# Mutating a minibinder against a MaoC-like domain-containing protein

The target is a MaoC-like domain-containing protein from Thermodesulfobacteriota.

Target sequence: MGRAFKELKVGDKLSERITVTEAHVVKAAGLFNDYNALHTNEPDMKGSRFGKRIVHGALTFSLIVGVYSKVFHDTDISTVEASIKFTAPVFINDTITMEWTVMELDEKPKLNGGLVALSGEVRNMEEKILATLEAKILVGNETIF

Starting binder sequence: VKLSLDDLEGPTLRVTYIFDDDLDVVEVIAQLELDGKVVEQKSSPDSAAAFILLGQAEKEAFS

This is the structural model for those sequences.
């Protein structure tokens, strides 16, 4: 059972943790048609300032969007706007925490719901910020069921 | 003072979804921003333009 707009409070957090594996990156390369050496060529990256291959930014973005999409799936959710800033690489086999915080709630009675402003972070196990995000989403007051 | 994405160094990708009267997505606009200015924009009826610019934003951040 998902959550509705009326159940939300400013400061509410939505969070998931995942280990991003080689298998995720292989699938992401095919899905996004992005075989850049950054993601695929271990020897080239061993010599780089990063020392190893990094995870696709598009995969990271998609994973954290999924965090709120699963929470609100019962209420006719729509993403209105999302933004991401990449601040450090996600490495293959990193375990990342993906967290959204509810920043603003703007009730829209004509839509039987409201707009939710979210602030997002992707962090590694050392609590280093790897990406920061903002999103505006439309969430309804009634579940489909 | 609350920090926003505009206060952080490096490129930002912003994705905006345009809806018709039936609430179907008809256009996705992706904008690559540097120092608060849009330096590249692409759009498509699906997420294709957004994925292209996501790759570019990543390269800009980590080049």
């Amino acid at each position: 059972m998902g959550r509705a707009f009326k159940e939300l409070k400013v400061g509410d957090k939505l969070s998931e943790r995942i280990t991003v594996t080689e298998a995720h990156v292989v699938k992401a390369a095919g899905l996004f048609n992005d075989y850049n050496a950054l993601h695929t060529n271990e020897p080239d990256m061993k010599g780089s300032r990063f020392g190893k291959r990094i995870v696709h930014g598009a995969l990271t973005f998609s994973l954290i969007v999924g965090v709120y999409s699963k929470v609100f799936h019962d209420t006719d959710i729509s993403t209105v706007e999302a933004s991401i800033k990449f601040t450090a690489p996600v490495f293959i086999n990193d375990t990342i925490t993906m967290e959204w915080t509810v920043m603003e709630l703007d009730e829209k009675p004509k839509l039987n719901g409201g707009l939710v402003a979210l602030s997002g972070e992707v962090r590694n196990m050392e609590e280093k910020i790897l990406a920061t995000l903002e999103a505006k989403i439309l969430v309804g007051n009634e579940t489909i069921f | 003072v609350k920090l926003s994405l505009d206060d952080l160094e490096g490129p930002t990708l912003r994705v905006t979804y345009i809806f018709d009267d039936d609430l179907d997505v008809v256009e996705v606009i992706a904008q690559l921003e540097l120092d608060g200015k849009v330096v590249e924009q692409k759009s498509s009826p699906d997420s294709a333009a957004a994925f292209i610019l996501l790759g570019q934003a990543e390269k800009e951040a980590f080049s």

All structures and outcomes here are computed predictions, and none has been checked at the bench.

## 1. L54V

Leu54, in the binder's helix, rests against the target's Ala58, Phe61 and Phe86. With the shorter valine there, is predicted binding stronger or weaker?

Neither; it is about equal, so the starting design remains the parent, the design each mutant is built from. Val54 keeps Ala58 and Phe86 but loses Phe61. Binder Leu13 picks up target Phe61 and Ile84, which may compensate.

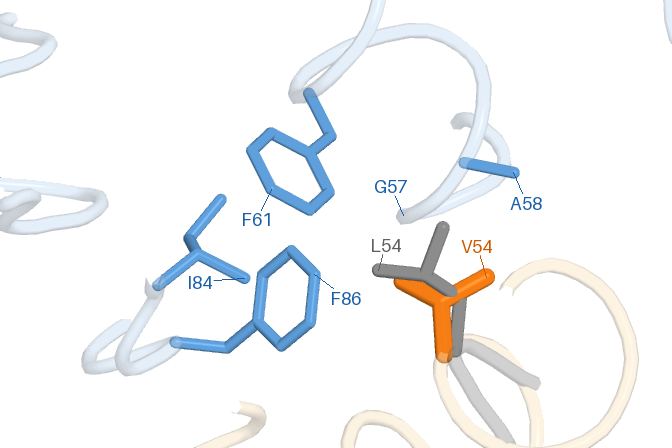
L54V beside target Ala58, Phe61 and Phe86, with the old side chain gray, the new one orange and target residues blue. Each close-up shows one of several predicted models, with close polar atoms joined by dashes; the text counts only contacts that most of the models share.

## 2. L8Y

The binder's loop residue Leu8 leans on target Lys85 and makes a backbone hydrogen bond to it. Does a large, aromatic tyrosine raise predicted binding?

It doesn't; binding is flat, and the parent stays. The binder shifts, setting Tyr8 against target Arg49, Phe50, Thr87, Ala88 and Pro89. Losses elsewhere may cancel the gain, including the salt bridge from binder Arg14 to target Glu81.

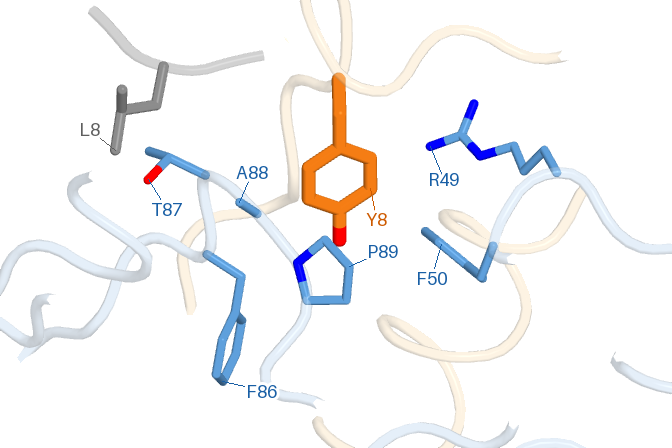
L8Y near target Arg49, Phe50 and Pro89, with the old binder laid onto the new pose.

## 3. Y17F

Tyr17, on the binder's first strand, touches target Thr79 and pairs with the backbone of Val80. Does removing its hydroxyl leave modelled binding intact?

Yes, essentially untouched, and the mutation is not kept. The hydroxyl seems dispensable, although this mutant's placement is too uncertain to say what Phe17 touches.

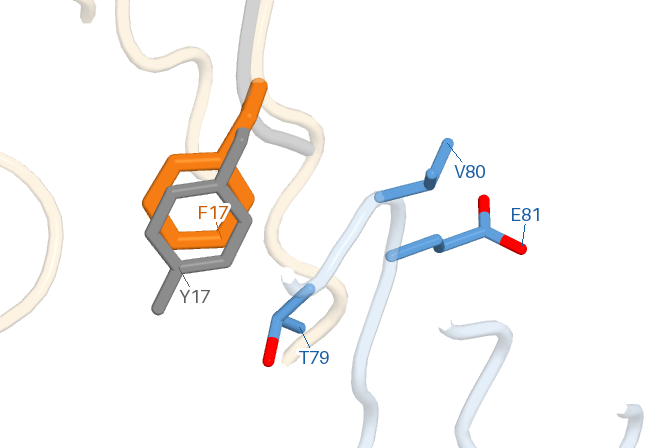
Y17F with target Thr79, Val80 and Glu81.

## 4. R14L

On the same strand, binder Arg14 lies against target Ser83 and forms a salt bridge with Glu81. Is the leucine mutant expected to bind more strongly or more weakly?

More weakly, and no reliable pose emerges. A greasy side chain probably suits these polar neighbors poorly. The salt bridge may not be the whole story, since L8Y loses it at no net cost.

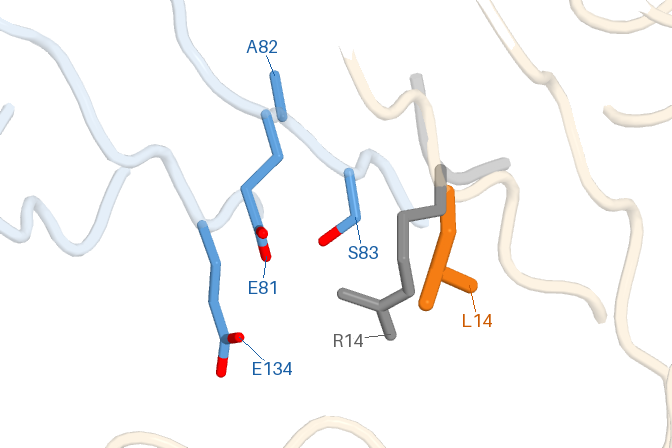
R14L with target Glu81, Ser83 and Glu134.

## 5. A57E

Ala57, in the binder's helix, contacts target Phe86. Does glutamate here increase predicted affinity?

It doesn't; it lowers it. The new contacts are uncertain, but a plausible cause is the cost of pushing a longer, charged group against a nonpolar ring.

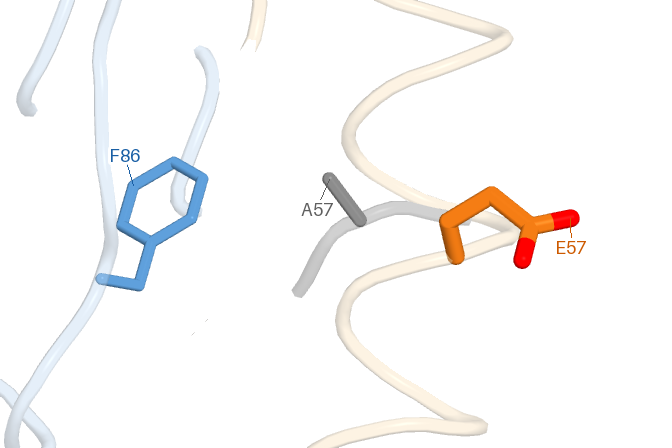
A57E beside target Phe86, with the mutant laid onto the parent's pose.

## 6. L54K

This mutant puts lysine in place of binder Leu54, among target Ala58, Phe61 and Phe86. Does predicted binding hold up?

No, it is impaired, and the binder has no dependable placement. Since valine is tolerated, the position appears to care more about hydrophobicity than exact size. Burying lysine's charge would mean stripping away its water.

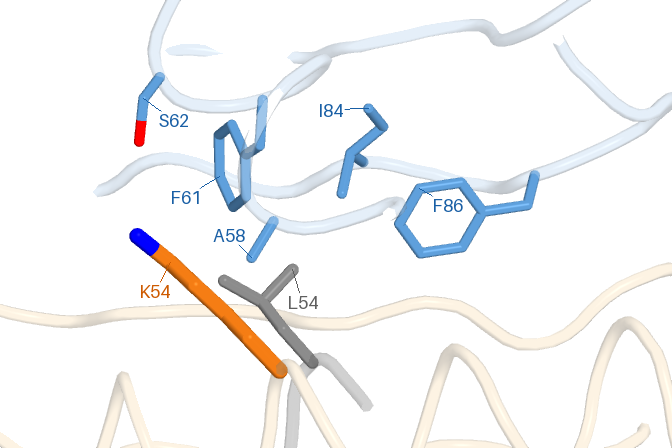
L54K with target Ala58, Phe61 and Phe86.

## 7. F62N

Near the end of the binder's helix, Phe62 nestles among target Phe50, Ile54, Phe86, Ala88 and Pro89, with a backbone hydrogen bond to Arg49. Does asparagine make computed binding stronger or weaker?

Weaker. There is no trustworthy pose to inspect, but a small polar amide is unlikely to replace a phenyl ring in such nonpolar surroundings.

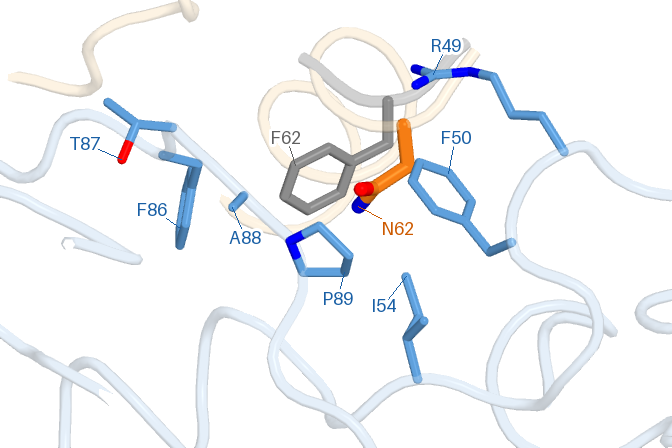
F62N with target Phe50, Ile54, Phe86 and Pro89.

## 8. Y17W

Binder Tyr17, which contacts target Thr79 and the Val80 backbone, becomes the larger tryptophan. Does that raise predicted binding?

It doesn't; the result is level, and tyrosine stays. Trp17 keeps the backbone bond and spreads across target Thr79, Val80, Glu81 and Ala82. Meanwhile, binder Thr12 loses its hydrogen bond to target Lys85 and binder Arg14 loses its salt bridge, perhaps offsetting the extra packing.

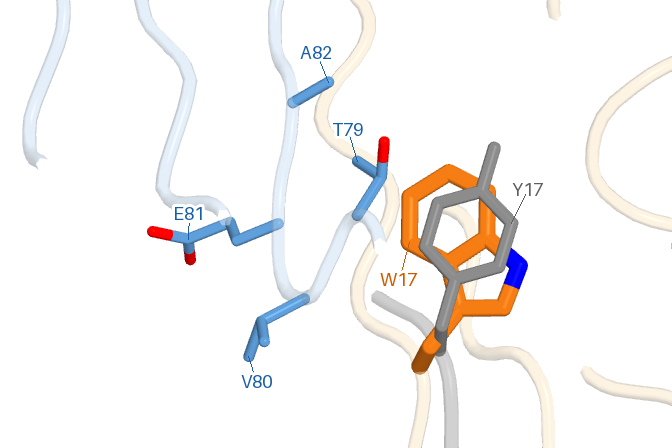
Y17W with target Thr79, Val80, Glu81 and Ala82.

## 9. A61E

Binder Ala61 sits a helical turn beyond Ala57 and also touches target Phe86. Does glutamate leave modelled binding intact?

No, it weakens it, and the pose is unresolved. As at position 57, the likely trouble is added bulk and charge on the helix face that meets Phe86.

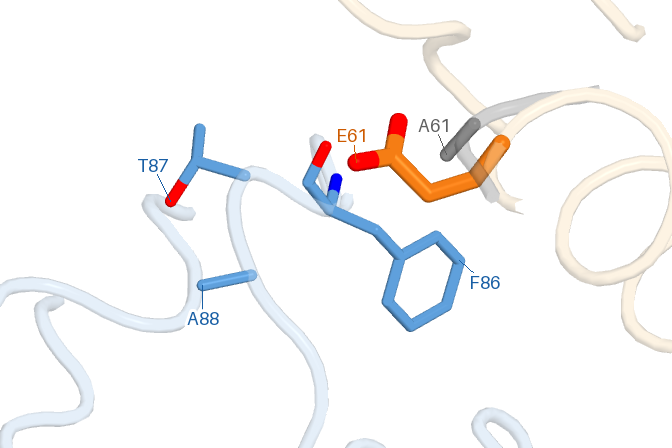
A61E with target Phe86, Thr87 and Ala88.

## 10. F62I

Isoleucine now replaces binder Phe62 in the patch around target Phe50, Ile54 and Phe86. Is predicted binding tighter or looser?

Looser, with no clear placement. Both a polar and a hydrophobic substitute fall short, which suggests that this parent depends on the ring's size or flat shape.

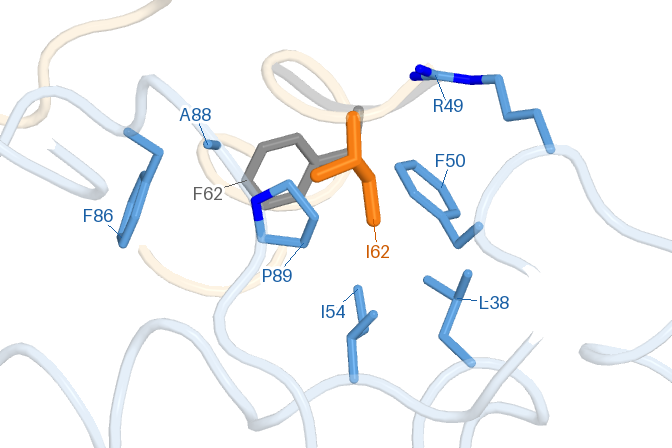
F62I with target Leu38, Phe50, Ile54 and Phe86.

## 11. R14P

Binder Arg14, the partner of target Glu81 and Ser83, becomes proline. Does expected affinity rise?

It doesn't; it falls, and the contacts cannot be assigned. Like leucine, proline removes a long, charged side chain from a polar site. It may also distort the binder's strand, where Leu13 and Val15 pair with the target's backbone.

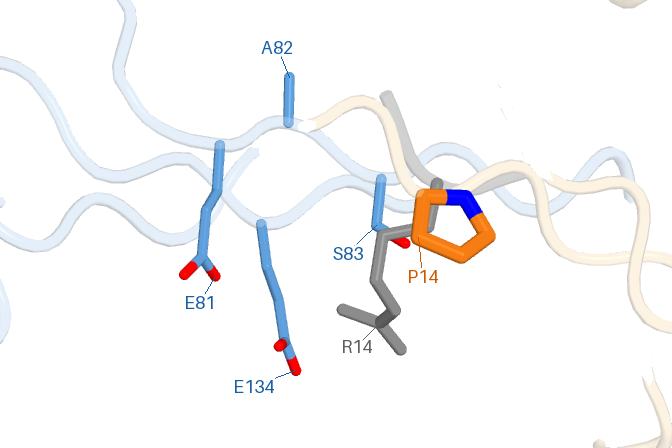
R14P with target Glu81, Ala82 and Ser83.

## 12. L5E

The binder's loop residue Leu5 lies across target Ser83, Lys85, Thr132, Leu133 and Glu134, with a backbone hydrogen bond to Glu134. Does predicted binding survive a switch to glutamate?

Yes, and it improves greatly, making L5E the new parent. Glu5 itself has no stable partner, but binder Leu8 now meets target Phe50 and Phe86 and pairs with the backbone of Thr87. Binder Ala57 and Ala61 leave Phe86, and binder Thr12 loses its hydrogen bond to Lys85.

The benefit looks indirect. Glutamate may prefer water to a berth beside the acidic Glu134, freeing the loop to settle elsewhere.

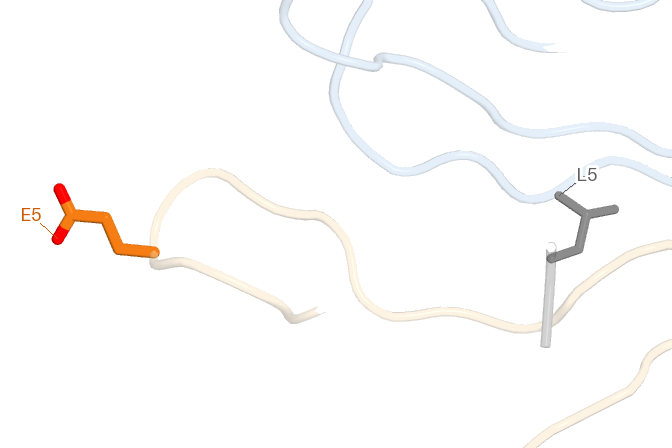
L5E, with the old binder laid onto the new pose and no target residue close enough to draw.

## 13. T12I

In the new parent, the binder's strand residue Thr12 only grazes target Ser83, Ile84 and Lys85. Is the isoleucine mutant's computed binding stronger or weaker?

Far weaker, and its pose is uncertain. Such light contacts do not explain so large a drop. Both side chains are beta-branched, so the lost hydroxyl or the added bulk may matter.

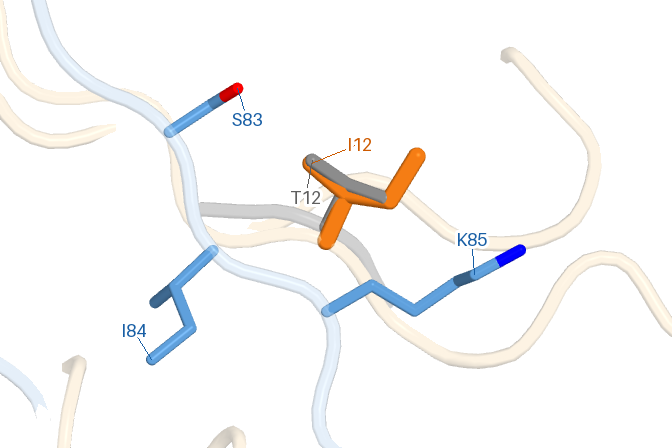
T12I with target Ser83, Ile84 and Lys85.

## 14. V15A

Binder Val15 is hydrogen-bonded to target Ala82, backbone to backbone. Does trimming it to alanine raise predicted binding?

It doesn't; it lowers it sharply, leaving no convincing pose. Alanine could make the same backbone bond, but valine favors strand geometry and offers more packing surface. Its side chain may therefore hold the strand in shape for pairing.

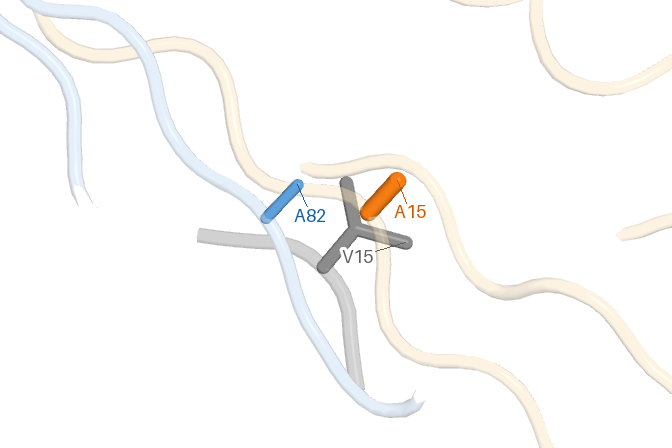
V15A with target Ala82.

## 15. P11R

Pro11, near the start of the binder's first strand, makes only glancing contact with target Ile84 and Lys85. Does arginine leave modelled binding intact?

Yes, and it strengthens it substantially, so L5E+P11R becomes the parent. The pose shifts, and Arg11 both lies against target Phe86 and pairs with its backbone. Binder Glu5 reaches target Phe50, binder Asp6 forms a salt bridge with target Arg49, and binder Leu8 trades target Phe86 and Thr87 for Leu38.

Proline has no backbone NH to donate, so replacing it plausibly extends the strand pairing. With no other substitute tried here, it is unclear whether arginine itself is needed.

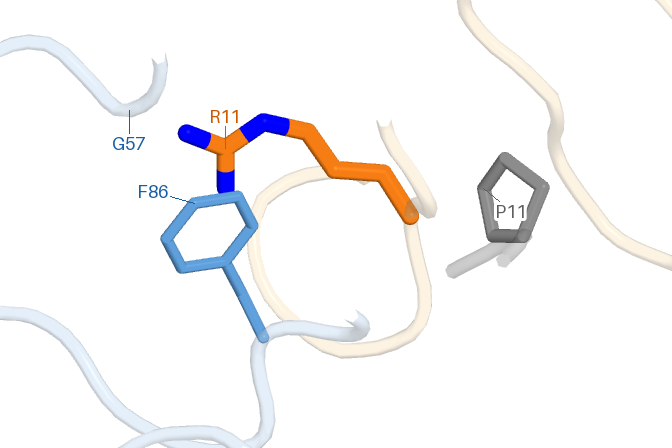
P11R with target Gly57 and Phe86.

## 16. Y17R

Binder Tyr17 now touches target Thr79 and Val80 while pairing with the Val80 backbone. With arginine instead, is predicted binding stronger or weaker?

Neither; it is much the same, and the parent stands. Arg17 exchanges the ring's packing for a hydrogen bond to the Thr79 backbone and keeps the Val80 pairing. Given the similar results with phenylalanine and tryptophan, the backbone probably matters most here.

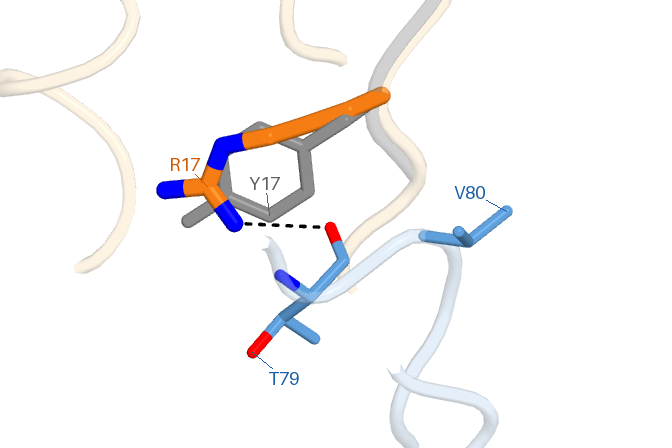
Y17R with target Thr79 and Val80.

## What this target wants from a binder

The best design is L5E+P11R, predicted to bind far better than the start, with a confidently modelled interface.

Final binder sequence: VKLSEDDLEGRTLRVTYIFDDDLDVVEVIAQLELDGKVVEQKSSPDSAAAFILLGQAEKEAFS

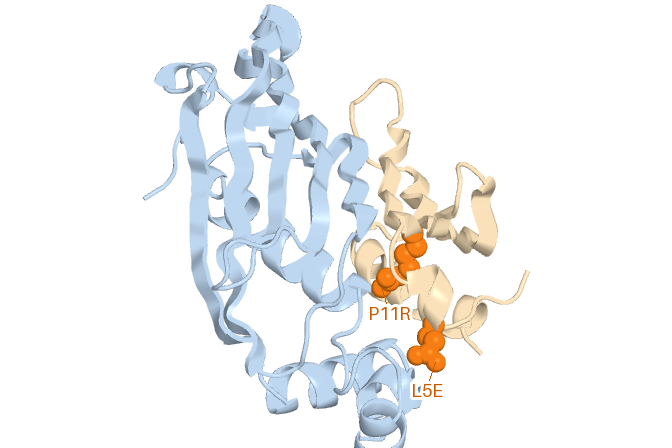
The final complex, with the target pale blue, the binder pale orange and the L5E+P11R side chains as orange spheres.

Above all, the predictions favor a strand that pairs with the target's own. Binder Gly10 and Arg11 bond to the backbone of target Phe86, while binder Leu13, Val15 and Tyr17 pair with target Ile84, Ala82 and Val80, respectively. Along this binder strand, they favor threonine over isoleucine at 12, valine over alanine at 15, arginine at 14 facing target Glu81, and no proline at 11 or 14. Position 17 accepts aromatic residues or arginine.

In the preceding loop, glutamate is preferred to leucine at 5. The final model places binder Asp6 and Glu9 in salt bridges with target Arg49, and binder Leu8 against the hydrophobic target residues Leu38, Phe50 and Ile54.

The binder's helix covers target Phe61 with Phe51 and Leu54, while its Glu58 and Lys59 hydrogen-bond to the target's backbone. The predictions favor a nonpolar residue at 54 and phenylalanine at 62, and argue against glutamate at 57 or 61. Those helix preferences come from the starting design, however. In the final model, binder Phe62 has left its hydrophobic patch and makes a backbone hydrogen bond to target Asn36, so they may not all carry over.